Student: What surface does this nanobody cover on its target, thioredoxin from Acidaminobacter?

The target sequence is MPNLMIPIESKAHLTQLLESEEILVVYFSSVDCSVCHSVRPKLEALLSEVPVKIAQVESTKFVDIAGQHLIFAMPTVLIFQEGKEILRESRFIDFQKIERLMSLAFD

The starting nanobody is QVQLQESGGGLVQPGGSLRLSCAASGSTISDYTVGWYRQAPGKQREPVAISRVGASPRYAEPVKGRFTISRDNAQNKVYLQMNSLKPEDTAVYYCWLFNRRTGLDSWGQGTQVTVSS

Co-folded model of the target and the binder:
């Protein structure tokens, strides 16, 4: 703790995390997105007790990753379980929904 | 709208202790996630200690065992007890509150902590 975000360095890096982690949180953001800067500490704090990694994708740098995951708004939080997308929250993140999902996943 | 005021920073020798306080006004803090962050010169702001409602506090690895976050909901205050201080702990320390129900947060203005011989 805390669950600091892991900056994604390549598509292969994200693929490796999706394959290795039972549950992975993926945070799509950009450096010029003010809402993204506000959301980042909230997400990190929310997940501080949860044994998950948070991958951060700089969406303006990795347009192919953002496109493949159909990212049309910033910020977007995706949660994967065993490589399958099980949650998608965009723009106005529902932190209680994320918290409830994590509680059920690690009960 | 919650407003935050930190206090208790200062100059201290290595190995010394400080207690930071954060007074909140404008709302009660009982349902908030509370935290302390710090920013050293030339570094990005980083989390130090986080306390969620209903959970044990969590600490950044460099401060684990030395720092303790606590809160007093009746007085609407958050504290950071800092023991065994090191020069690496030199930073501006910020109090942070986050309401997960509304998605809103607040930051204090910061208090300087300097650990130097």
């Amino acid at each position: 703790m805390p669950n600091l975000m892991i900056p994604i360095e390549s598509k292969a890096h994200l693929t490796q995390l999706l394959e290795s982690e039972e549950i992975l949180v993926v945070y799509f953001s950009s450096v010029d997105c003010s809402v993204c800067h506000s959301v980042r500490p909230k997400l990190e704090a929310l997940l501080s007790e949860v044994p998950v990694k948070i991958a951060q994708v700089e969406s303006t740098k990795f347009v192919d990753i953002a496109g493949q995951h159909l990212i049309f708004a910033m910020p977007t939080v995706l949660i994967f379980q065993e490589g399958k997308e099980i949650l998608r929250e965009s723009r106005f993140i529902d932190f209680q929904k994320i918290e409830r999902l994590m509680s059920l996943a690690f009960d | 709208q919650v407003q935050l005021q930190e206090s208790g920073g200062g100059l201290v020798q290595p190995g010394g202790s400080l207690r930071l306080s954060c007074a909140a006004s404008g709302s009660t803090i009982s349902d908030y996630t509370v935290g302390w962050y710090r920013q050293a010169p030339g570094k990005q702001r980083e989390p130090v200690a986080i306390s969620r409602v209903g959970a044990s506090p969590r600490y950044a690895e460099p401060v684990k065992g030395r720092f303790t976050i606590s809160r007093d909901n009746a007085q609407n205050k958050v504290y950071l007890q800092m023991n065994s201080l090191k020069p690496e702990d030199t930073a501006v320390y910020y109090c942070w509150l986050f309401n997960r129900r509304t998605g809103l947060d607040s930051w204090g203005q910061g208090t300087q902590v300097t650990v130097s011989s």

Tutor: It covers a mostly helical patch containing target P41, K42, A45, L46, F95 and E99, bordered by loop residues M1, P2, L4, S48 and E49. Numbering is sequential along each chain, with no antibody scheme. The structures and every effect on binding are computed predictions, not measurements.

Student: What does L104I in the binder's CDR3 do?

Tutor: It is expected to hurt. L104 only grazes target K42, yet with isoleucine the nanobody has no reliable modelled placement. So faint a contact doesn't explain the loss. The starting design remains the baseline.

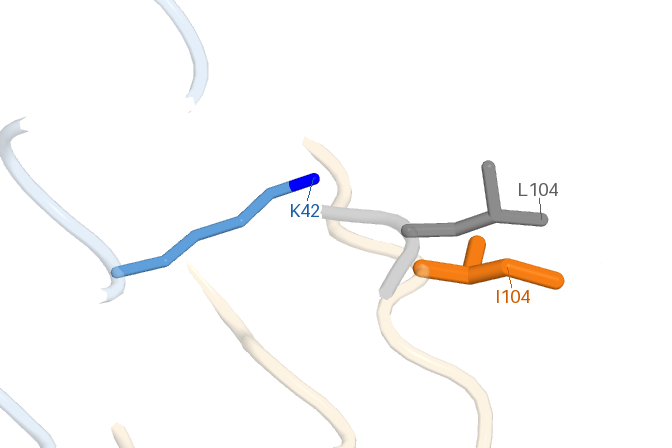
Binder mutation L104I beside target K42, with the old side chain gray, the new one orange and the target blue. The close-ups each come from a single predicted structure, whose polar contacts are dashed; the description keeps to bonds found in a majority of the models.

Student: And R58Y, in CDR2?

Tutor: That variant comes out behind in the prediction. R58 rests against target M1 and S48, while the tyrosine version yields no trustworthy complex. A rigid ring may fit this loop edge less well than a flexible chain, and R58 stays.

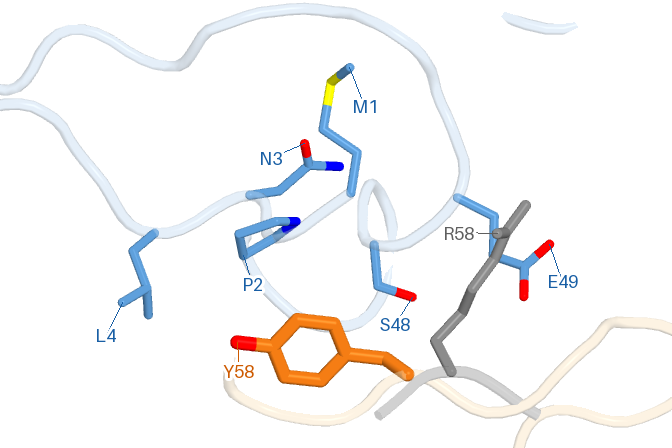
R58Y among target M1, P2, S48 and E49.

Student: What about R100Y in CDR3?

Tutor: It is expected to help greatly, and becomes the baseline. R100 lies against target L46 and E99, forming a salt bridge with the latter. Y100 gives up the bridge but still touches both, reaches target F95 and Q96, and makes a backbone-to-backbone hydrogen bond with Q96. Elsewhere, binder P47 loses target L4, and binder W107 loses target P41. An aromatic ring across this partly nonpolar surface seems to be worth more than the charge pair.

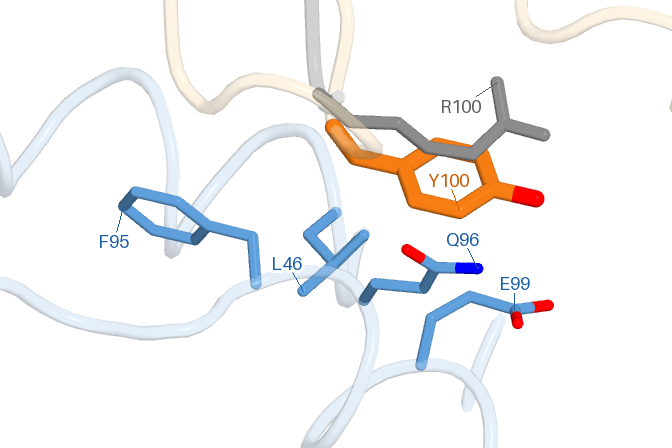
R100Y with target L46, F95, Q96 and E99.

Student: With Y100 in place, how does R58N fare?

Tutor: It falls far behind in the prediction and is dropped. In this baseline R58 leans on target S48, and with asparagine no convincing arrangement emerges. Shorter reach might matter in these particular surroundings, though that contact hardly accounts for so large a loss.

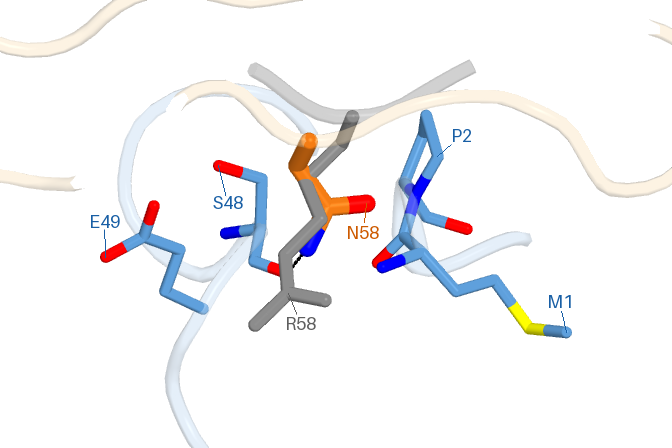
R58N near target M1, P2, S48 and E49.

Student: What happens next door with Y59V?

Tutor: The prediction is essentially level, so Y59 stays. Either side chain at this CDR2 position just brushes target M1. Binder P47 gains contact with target P2, while binder R52 loses its salt bridge to target E99.

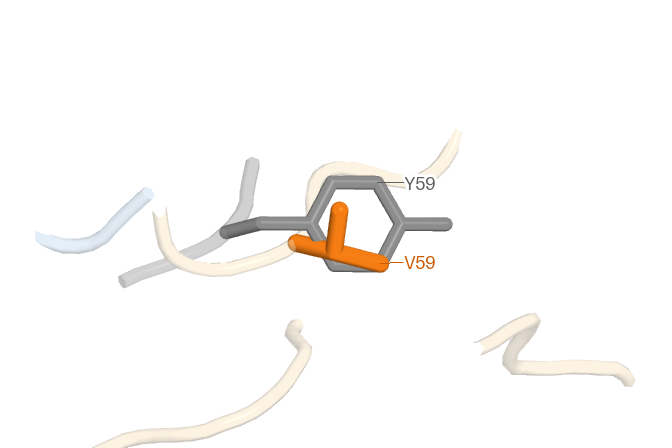
Y59V on the binder, with no target residue near enough to draw.

Student: Suppose F98N and D105Y are made together in CDR3?

Tutor: The pair is expected to hurt badly. Binder F98 sits against target K42 and F95, and binder D105 touches K42 and forms a salt bridge with it. The variant removes both the ring and the charge from those positions, and has no dependable docking. This comparison cannot divide the blame.

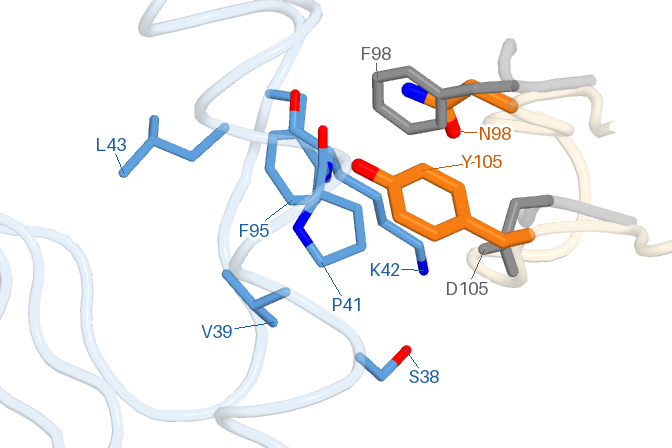
F98N and D105Y with target S38, P41, K42 and F95.

Student: And F98D alone?

Tutor: It comes out far behind in the prediction, without a settled binding mode. Aspartate could in principle pair with target K42, but it cannot replace phenylalanine's nonpolar contact with that lysine's carbon chain and target F95. That packing is probably what the position supplies.

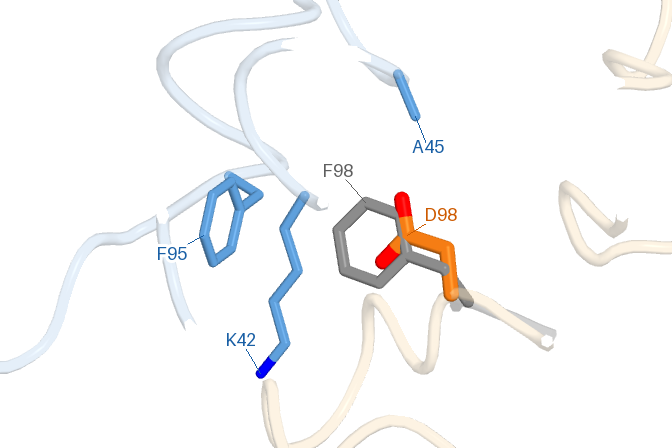
F98D facing target K42, A45 and F95.

Student: What does D105L do?

Tutor: This mutation is expected to hurt a great deal. Leucine is branched like aspartate but cannot form its salt bridge to target K42, and the nanobody's placement becomes uncertain. That suggests the charge matters.

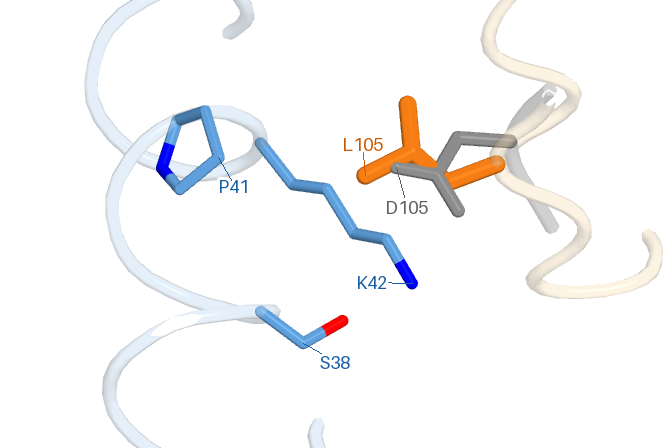
D105L beside target S38, P41 and K42.

Student: How about F98S?

Tutor: The prediction puts it far behind, with no credible complex. Serine is small and polar, and presumably leaves bare the surface of target K42 and F95 that the ring covers. The baseline keeps F98 and D105.

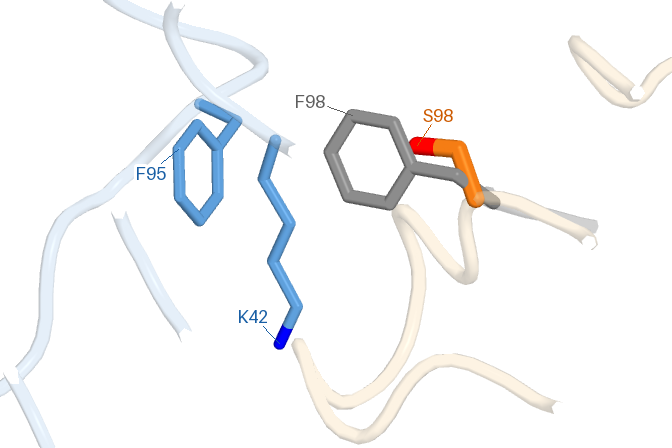
F98S with target K42 and F95.

Student: What comes of Y59H?

Tutor: No real change is expected, and it is not carried forward. Histidine skims target M1 just as tyrosine does. Together with the valine result, this suggests the side chain contributes little to the interface.

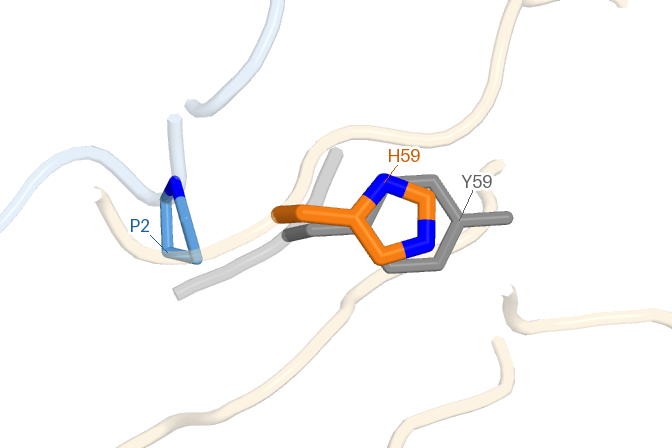
Y59H near target P2.

Student: And I50L in CDR2?

Tutor: It comes out ahead in the prediction and joins Y100 in the baseline. I50 contacts target A45, while L50 touches both A45 and M1. Binder P47 also regains target L4, although Y100 slips off target F95. Moving the branch farther from the backbone may let an equally greasy side chain span the helix and the target's N-terminus.

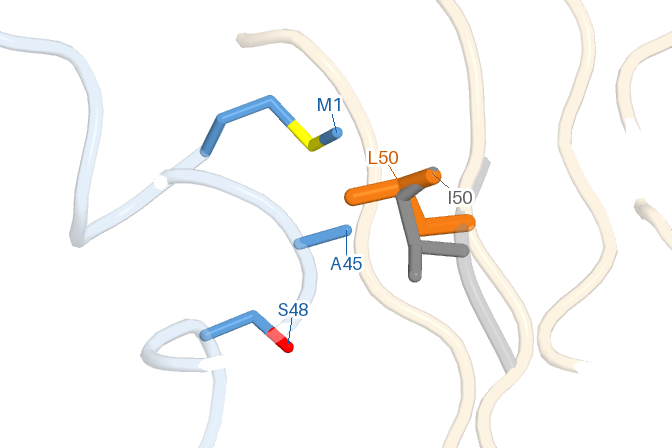
I50L with target M1, A45 and S48.

Student: What if R58N and Y59V are combined on that baseline?

Tutor: Together they are expected to help, and both are kept. Here R58 touches target M1 and forms a salt bridge with target E49, whereas N58 keeps only M1. Position 59 still just grazes M1. Binder Y37 loses target P41, and binder P47 loses target L4, so the contacts don't explain the gain.

Before I50L, R58N alone falls far behind and Y59V alone is neutral. The difference could lie in their pairing, in L50, or in both, so neither mutation gets individual credit.

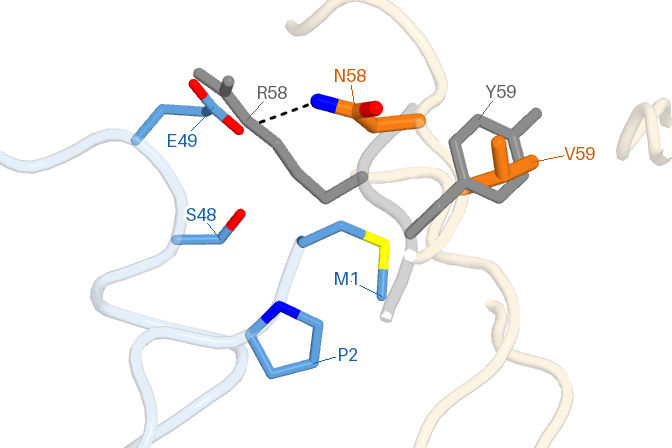
R58N and Y59V near target M1, P2, S48 and E49.

Student: How does L50G with F98Y turn out?

Tutor: That variant lands far behind in the prediction. L50 now nestles against target M1, P2 and A45, and F98 against target K42 and F95. With both changed, no reliable fit appears. Glycine removes a side chain and tyrosine adds a polar hydroxyl, and either could be responsible.

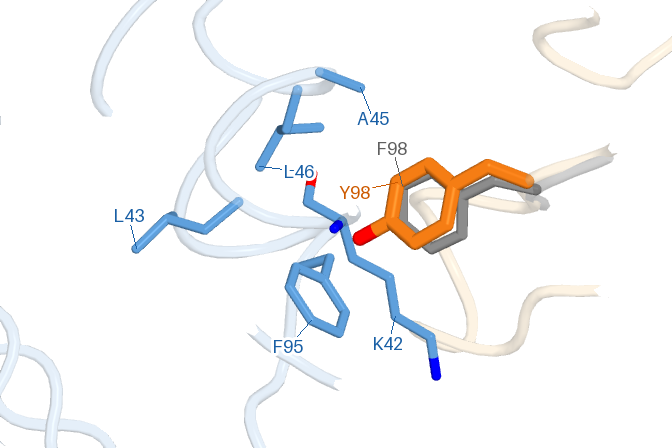
F98Y among target K42, A45, L46 and F95.

Student: And L50K by itself?

Tutor: It is expected to hurt severely. Lysine brings a charge to where leucine meets the nonpolar target residues M1, P2 and A45, and the modelled complex becomes doubtful. Burying that charge is a plausible cost, so L50 remains the better choice.

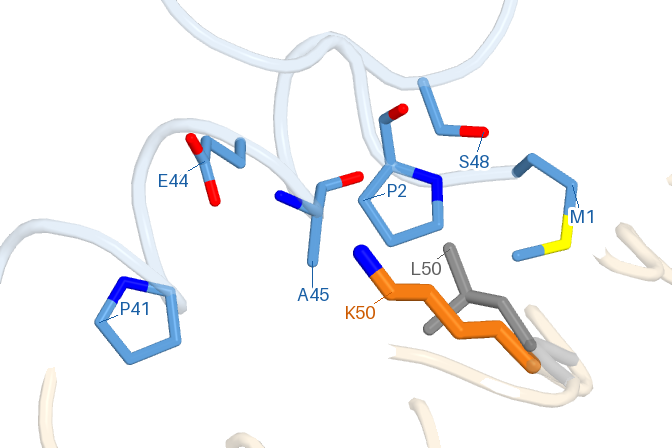
L50K with target M1, P2, E44 and A45.

Student: What about W96D with R101S, both in CDR3?

Tutor: They come out far behind in the prediction and are discarded. Binder W96 covers target P41, K42 and A45, and binder R101 touches target Q96. The variant has no well-defined position on the target. Losing tryptophan's broad face is a tempting explanation, but neither mutation is examined alone.

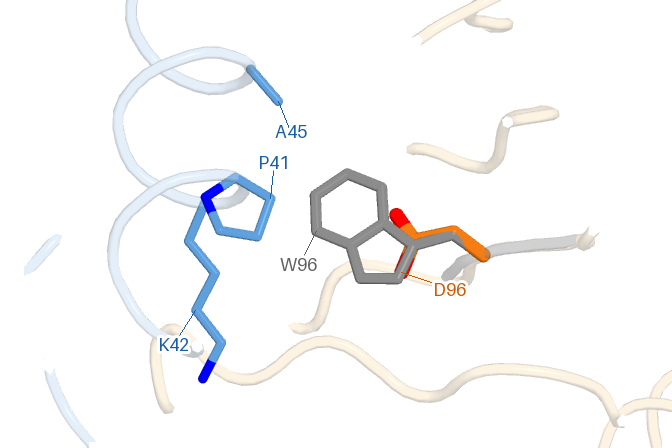
W96D over target P41, K42 and A45.

Student: What does D105Y do on its own?

Tutor: It is expected to hurt sharply. The salt bridge from D105 to target K42 is impossible for tyrosine, and no persuasive docking remains. As with leucine, added bulk apparently cannot stand in for the negative charge.

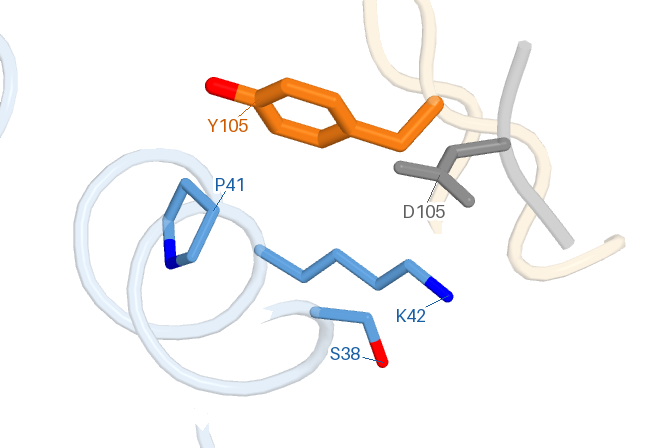
D105Y beside target S38, P41 and K42.

Student: Which design is best overall?

Tutor: The one carrying I50L, R58N, Y59V and R100Y. It comes out far ahead of the start in the prediction, with a confidently modelled interface.

Its sequence is QVQLQESGGGLVQPGGSLRLSCAASGSTISDYTVGWYRQAPGKQREPVALSRVGASPNVAEPVKGRFTISRDNAQNKVYLQMNSLKPEDTAVYYCWLFNYRTGLDSWGQGTQVTVSS

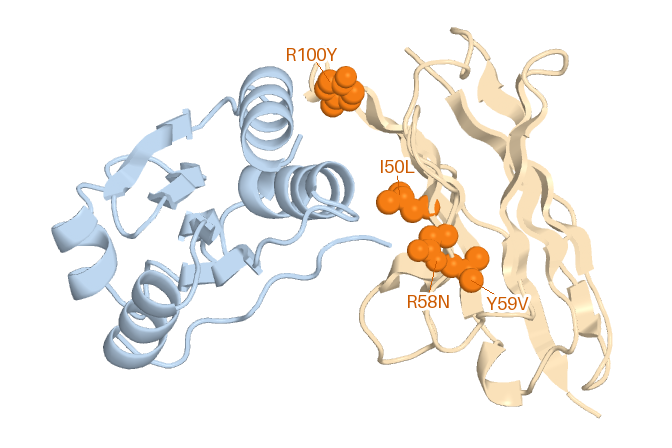
The whole final complex, with the target pale blue, the binder pale orange and the side chains that differ from the start as orange spheres.

Student: So what does this target want from a binder?

Tutor: The predictions favor a CDR3 that surrounds target K42, with aromatic faces at binder W96 and F98, a negative charge at D105 and a backbone hydrogen bond from G103. They favor tyrosine over arginine at binder position 100, against target L46, Q96 and E99. In CDR2 they favor a nonpolar leucine at position 50, spanning target M1, P2 and A45, while binder R52 hydrogen-bonds to the backbone of target S48.

They disfavor small polar or acidic side chains at binder position 98, bulky uncharged ones at 105, lysine at 50 and isoleucine at 104. At the edge, position 59 is tolerant, while 58 depends on context: asparagine is favored only in the company of L50 and V59, so a mutation there is best judged together with its neighbors.